# Substitutions in an antibody Fv against a Bacteroidota ABM domain-containing protein

The target was an ABM domain-containing protein from Bacteroidota: MVIEYIRYQVELSGREAFLAAYTQAAAQLDASPYCLTYQLSECLEEAGQFILRIEWTSAGEHLDGFRKSDLFPAFFAHVKGFFTSIQEMRHYQFIPLHGKKEPAA

The starting Fv had a heavy chain (HC) and a light chain (LC), each numbered sequentially: VH: EVQLVQSGAEVKKPGASVKVSCKASGYTSTSYFMYWVRQAPGQGLEWIGEIFVYFGVTNFNEKFKSRATLTVDTSTSTAYLELSSLRSEDTAVYYCARDPEHDYWGQGTLVTVSS VL: DIQMTQSPSSLSASVGDRVTITCKASQNIDDVVAWFQQKPGKAPKGLIRSADKLESGVPSRFSGSGSGTDFTLTISSLQPEDFATYYCQQYLNFPQTFGQGTKVEIK

Co-folded model of the target and the binder:
Amino acid sequence: MVIEYIRYQVELSGREAFLAAYTQAAAQLDASPYCLTYQLSECLEEAGQFILRIEWTSAGEHLDGFRKSDLFPAFFAHVKGFFTSIQEMRHYQFIPLHGKKEPAA
Amino acid sequence: EVQLVQSGAEVKKPGASVKVSCKASGYTSTSYFMYWVRQAPGQGLEWIGEIFVYFGVTNFNEKFKSRATLTVDTSTSTAYLELSSLRSEDTAVYYCARDPEHDYWGQGTLVTVSS
Amino acid sequence: DIQMTQSPSSLSASVGDRVTITCKASQNIDDVVAWFQQKPGKAPKGLIRSADKLESGVPSRFSGSGSGTDFTLTISSLQPEDFATYYCQQYLNFPQTFGQGTKVEIK
């Protein structure tokens, strides 16, 4: 299991279009057997900065199983207008250092 | 059945340009990468770059980025590598290959650069 | 750039032998490794991708293993048509890079 982080800097005039594009592109992530989870977050300190966190079964299965499948053209067609807005796109090895606590009621 | 057929051997002088073609046949989709690799005589393989055929998006080995151009003509299913400002060390066999199915390679194009 | 170091650079073997070729990446590349076979005067032929996924039409005597930095190509019972040069490749990061090659020769 690897984690892909994609960080975007989107002009504020394009913010709603960006969110709509990813809402549609999520269907291709849902359809992939190699995508385990995905989460999109916006930076509080800097509006228009986003981070997409995707868990893949492996980096090879992301690159060979998703990026080279028929799902990828459909996925990329939704988000291609934001390609130049990408600031970072990397795979990260999960380090088994994690914790979870129940929130106070 | 996918086949990749490359253009014929070229002899060039230093400083010239060469354009190698790679025609795909047996095709059903443009959702693939075409990548280019070269092999100097008696040497190993060197990755030049790739192009995603559907969108025309390219990635290059920085060594070649200032001199190399990758294009695709989808109407003829033909990919092109153009390499300019040729030097003697550019003498090599140039291969195109289709990704994700790495078993589809062109036959190779010998480019010889000599004065 | 990620360096891919193959070992050995050459080996001699007989038909029927088990052959093992290793490839070491200069950094963690997960499973993003391919293996190729090349015969003299011919284009390379893809054997393995994603470290252990056999390409279509490749005989089952070929197998790949590894993750992280250390990868192995194994030929379980060498056949006459397997005498060739073998290359590993990483394709996680640009530029994509190949190992130096391993020449498998008749003993």

Every structure and outcome below came from computational prediction, not from laboratory measurement.

## Candidate 1: LC Gly31 and LC Lys49

With glycine in place of LC Asp31 and lysine in place of LC Arg49, the Fv was predicted to be a far inferior binder. Glycine lost the aspartate's hydrogen bonds to target Ser58 and the Gly60 backbone, while lysine failed to keep the salt bridge to target Asp64. Either loss could have mattered, and the starting design remained the incumbent.

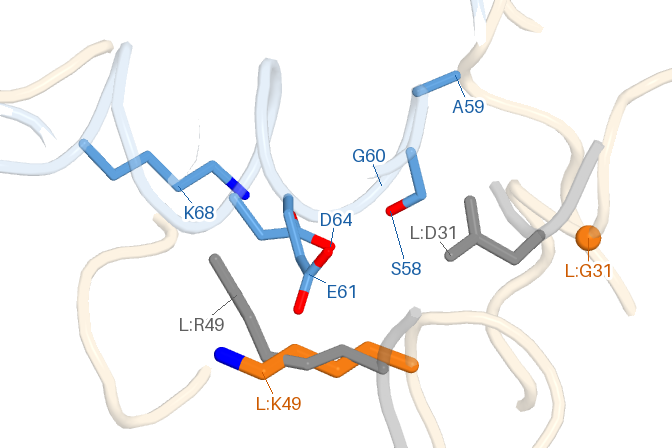
LC Gly31 and Lys49 (orange) and the old side chains (gray), with target residues including Ser58, Gly60 and Asp64 (blue). In every panel, a dashed line is a polar contact in that particular model; the text counts only contacts that most of the models share.

## Candidate 2: HC Thr55

With threonine in place of HC Phe55, predicted binding stayed put. The ring had lain against target Pro73, Phe76 and Lys80, whereas threonine reached only Phe76, suggesting that the other contacts contributed little. Phenylalanine was kept.

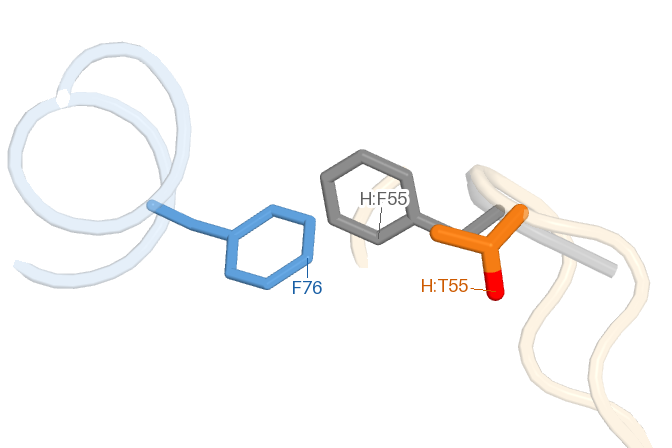
HC Thr55 beside target Phe76, with the old binder overlaid on the new pose.

## Candidate 3: HC Tyr52 and LC Ser93

Where tyrosine stood in place of HC Phe52 and serine in place of LC Asn93, modelled affinity was preserved. Tyrosine met target Phe72 as phenylalanine had, its hydroxyl finding no partner, and neither residue at LC 93 engaged the target steadily. The incumbent stood.

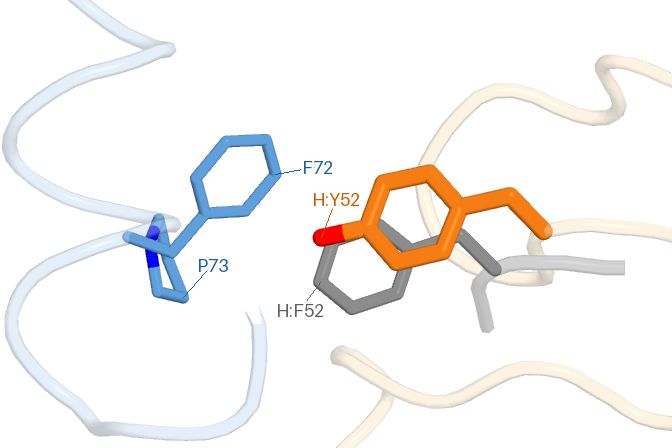
HC Tyr52 near target Phe72 and Pro73.

## Candidate 4: HC Leu52

With leucine installed in place of HC Phe52, the Fv was predicted to be a superior binder. Leucine kept the contact with target Phe72 and added Phe76, against which HC Val57 also settled. A branched aliphatic side chain probably fitted between these target rings better than phenylalanine or tyrosine did. This became the incumbent.

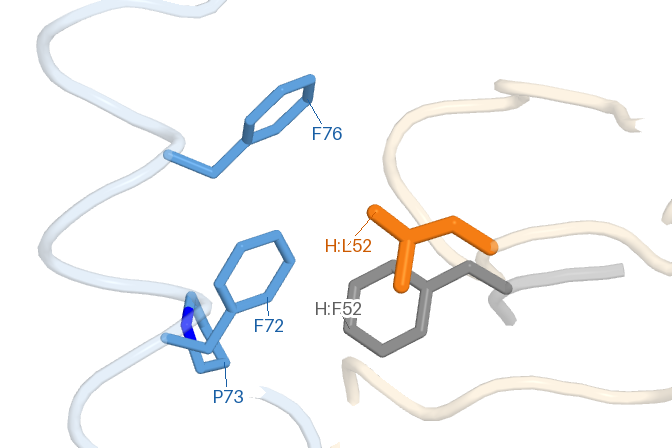
HC Leu52 with target Phe72, Pro73 and Phe76.

## Candidate 5: HC Asp101 and LC Ile94

With aspartate in place of HC Glu101 and isoleucine in place of LC Phe94, computed binding hardly moved. Neither position held the target before or after, and HC Pro100 lost contact with target Lys68 at no evident cost. Neither substitution was kept.

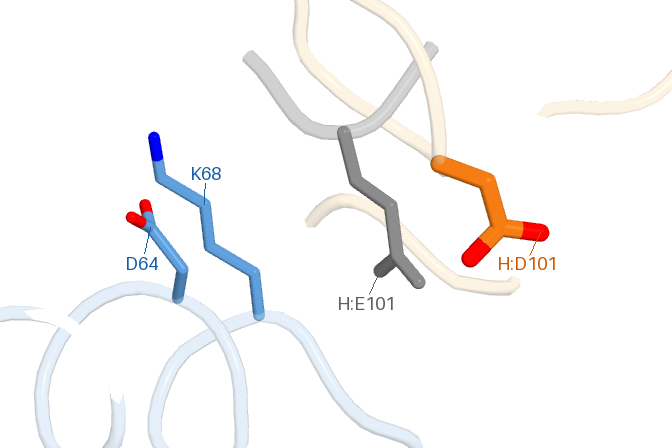
HC Asp101 with target Asp64 and Lys68.

## Candidate 6: HC Ile57 and LC Gln91

Where isoleucine stood in place of HC Val57 and glutamine in place of LC Tyr91, predicted affinity was maintained. Isoleucine covered target Phe76 and Phe83 as valine had. Glutamine gave up tyrosine's packing against target Leu63 and Asp64 and its hydrogen bond to Asp64. The contacts did not explain this tolerance, and the incumbent stayed.

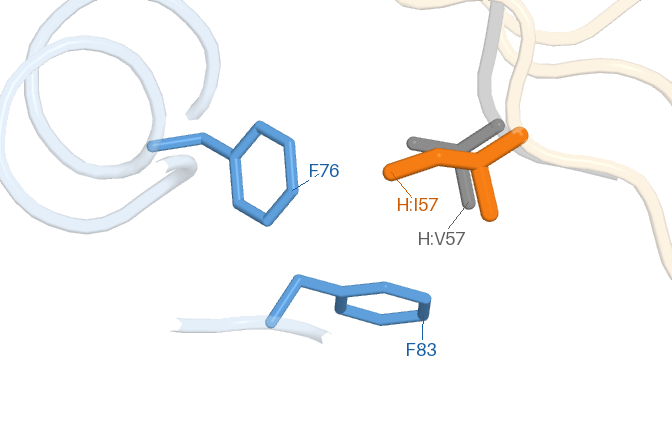
HC Ile57 with target Phe76 and Phe83.

## Candidate 7: LC Ala32 and LC Phe91

With alanine in place of LC Val32 and phenylalanine in place of LC Tyr91, the Fv was modelled as a superior binder. Alanine largely withdrew from valine's contacts with target Ala59 and Leu63. Phenylalanine lost the hydrogen bond to target Asp64 but rested against Gly60 as well as Leu63 and Asp64.

Elsewhere, HC Phe33 met target Phe72, HC Glu50 formed a salt bridge with target Arg67, and LC Arg49 regained its bridge to target Asp64, although LC Ser50 lost its hydrogen bond there. Trimming the pair may have let both chains seat better, but neither substitution could be credited alone. Both entered the incumbent.

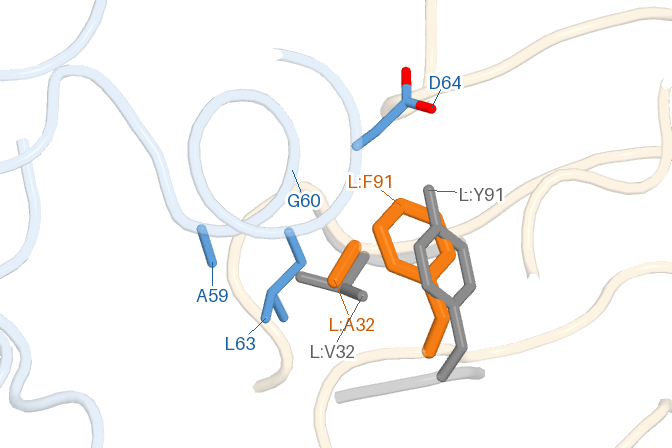
LC Ala32 and Phe91 with target Ala59, Gly60, Leu63 and Asp64.

## Candidate 8: HC Asp50 and LC Ala31

With aspartate in place of HC Glu50 and alanine in place of LC Asp31, predicted binding went down sharply. The shorter acid no longer reached target Arg67, and alanine could not hydrogen-bond to target Ser58 or the Gly60 backbone. Together with candidate 1, this implicated LC Asp31, though each removal came with another lost interaction. The pair was discarded.

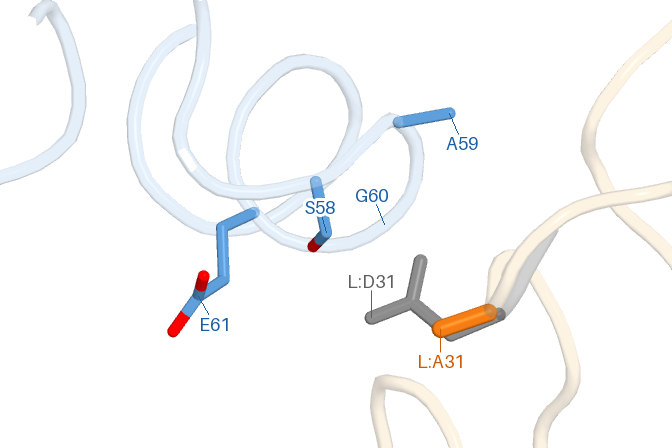
LC Ala31 with target Ser58 through Glu61.

## Candidate 9: HC Ser101 and HC Lys103

Where serine stood in place of HC Glu101 and lysine in place of HC Asp103, computed affinity was preserved. Neither acid had held the target; serine merely grazed target Asp64, and lysine found no lasting partner. Charge here seemed unimportant, and the incumbent remained.

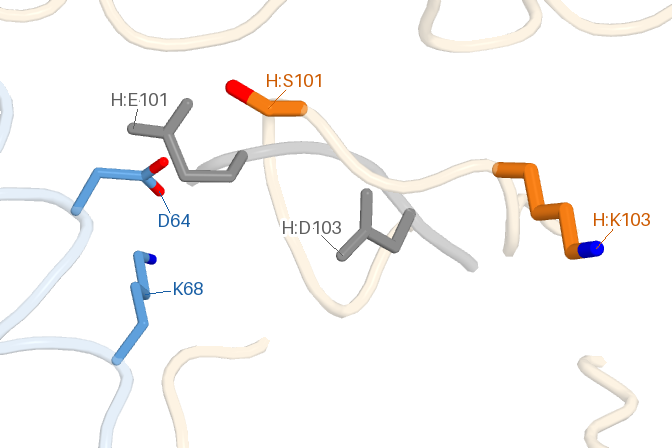
HC Ser101 and Lys103 with target Asp64 and Lys68.

## Candidate 10: LC Tyr30 and LC Leu50

With tyrosine in place of LC Asp30 and leucine in place of LC Ser50, the Fv was predicted to be a far inferior binder. Hydrogen bonds to the target backbone at Ala59 and Gly60 gave way to extra packing against Gln93 and Glu61. LC Asn28 also lost its hydrogen bond to target Gln93, and LC Leu92 left target His91. The added bulk may have displaced these neighbours. Neither substitution was kept.

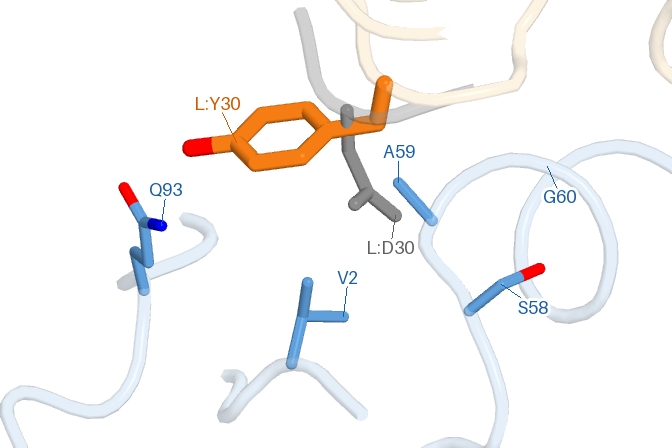
LC Tyr30 with target Val2, Ala59 and Gln93.

## Candidate 11: HC Asp31 and HC Leu33

With aspartate in place of HC Ser31 and leucine in place of HC Phe33, modelled binding went down. Aspartate retained serine's contact with target Pro73, but leucine lost the ring's hold on target Arg67 and Phe72, and HC Leu52 parted from target Phe76. The missing ring was the likelier cause. The incumbent stood.

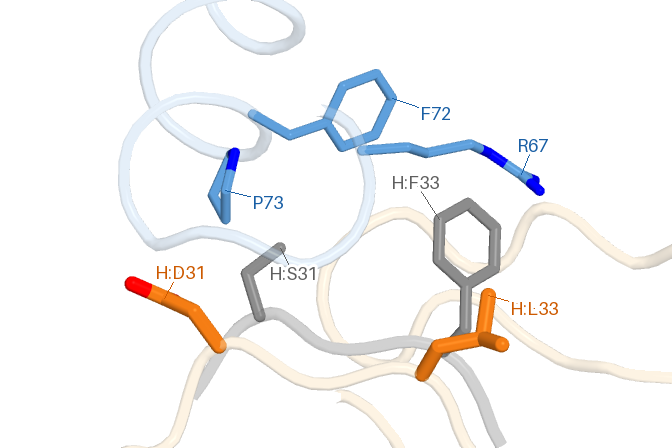
HC Asp31 and Leu33 with target Arg67, Phe72 and Pro73.

## Candidate 12: LC Pro50

Where proline stood in place of LC Ser50, predicted affinity held steady. Proline still lay against target Gly60 but lacked serine's hydrogen bond to its backbone. That bond thus seemed dispensable, so candidate 10 more likely suffered from its tyrosine or from leucine's bulk. Serine was retained.

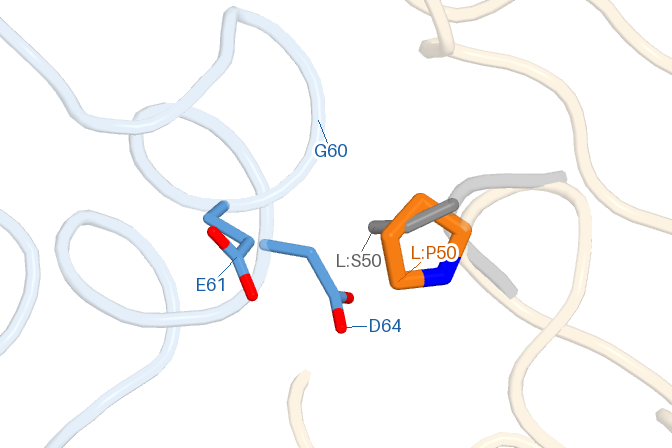
LC Pro50 with target Gly60, Glu61 and Asp64.

## Candidate 13: HC Trp33 and HC Ser100

With tryptophan in place of HC Phe33 and serine in place of HC Pro100, the Fv was computed to be a superior binder. Tryptophan kept the packing against target Arg67 and Phe72 and added a hydrogen bond to the Arg67 backbone, which its indole NH could donate and a phenyl ring could not. Proline had made no steady contact and serine only brushed target Lys68, so tryptophan was the plausible contributor, though untested alone. Both joined the incumbent.

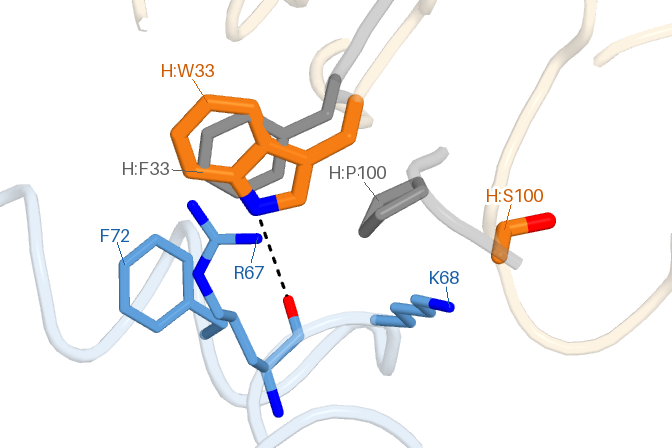
HC Trp33 and Ser100 with target Arg67, Lys68 and Phe72.

## Candidate 14: LC Asn49

With asparagine in place of LC Arg49, expected binding stayed put. Arginine had formed a salt bridge with target Asp64 but sat near the positive target Lys68. Asparagine hydrogen-bonded to Asp64 instead, perhaps giving up attraction and repulsion in similar measure. Arginine was kept.

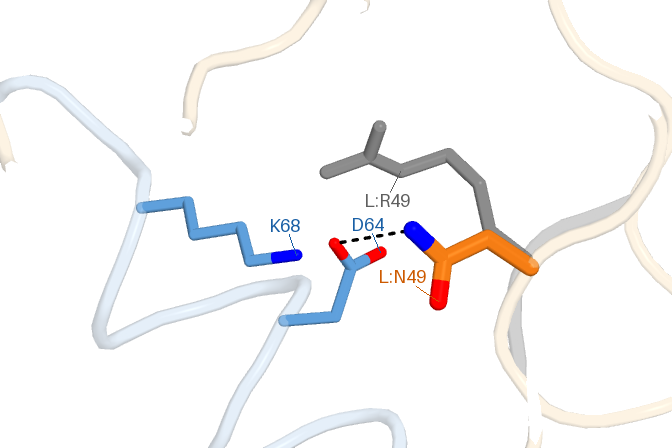
LC Asn49 with target Asp64 and Lys68.

## Candidate 15: HC Gly31 and HC Asp100

Where glycine stood in place of HC Ser31 and aspartate in place of HC Ser100, modelled affinity was preserved. Glycine loosened the contact with target Pro73, and aspartate, like serine, only skimmed target Lys68, forming no salt bridge. The incumbent remained.

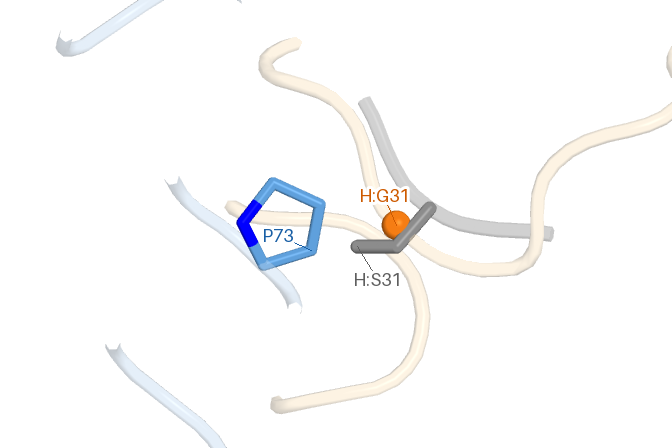
HC Gly31 with target Pro73.

## The final design and its interface

Candidate 13 was the best overall, predicted to bind far better than the start, with a confidently modelled interface. It carried HC Trp33, Leu52 and Ser100 with LC Ala32 and Phe91.

Its sequence was: VH: EVQLVQSGAEVKKPGASVKVSCKASGYTSTSYWMYWVRQAPGQGLEWIGEILVYFGVTNFNEKFKSRATLTVDTSTSTAYLELSSLRSEDTAVYYCARDSEHDYWGQGTLVTVSS VL: DIQMTQSPSSLSASVGDRVTITCKASQNIDDAVAWFQQKPGKAPKGLIRSADKLESGVPSRFSGSGSGTDFTLTISSLQPEDFATYYCQQFLNFPQTFGQGTKVEIK

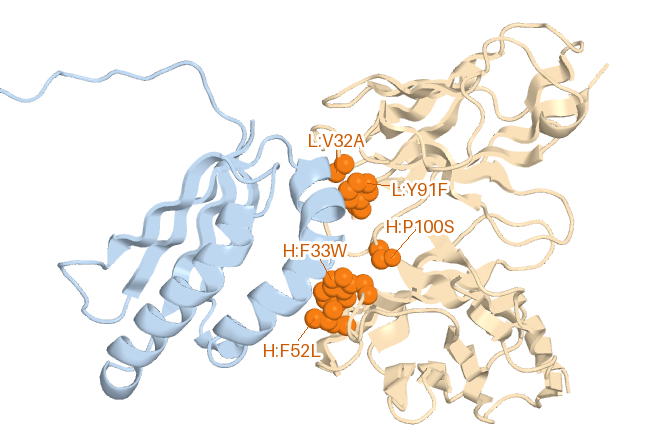
The final complex, with the target pale blue, the binder pale orange and side chains differing from the start as orange spheres.

On the HC side, the predictions favored hydrophobic cover for the target's helical Phe72, Phe76 and Phe83, supplied by HC 52, 55 and 57, with leucine preferred to a ring at 52. Around target Arg67 and Lys68, the favored designs had an aromatic hydrogen-bond donor at HC 33 and salt bridges from HC Glu50 and the unvaried HC Asp99.

On the LC side, they favored aspartates at 30 and 31 to hydrogen-bond with target Ser58 through Gly60, the LC Ala32 and Phe91 pair beside target Gly60, and arginine or asparagine at LC 49 facing target Asp64. The changes to avoid, each inferred from paired substitutions, were stripping the LC Asp31 carboxylate, adding bulk at LC 30 and 50, shortening HC Glu50 and removing the ring at HC 33.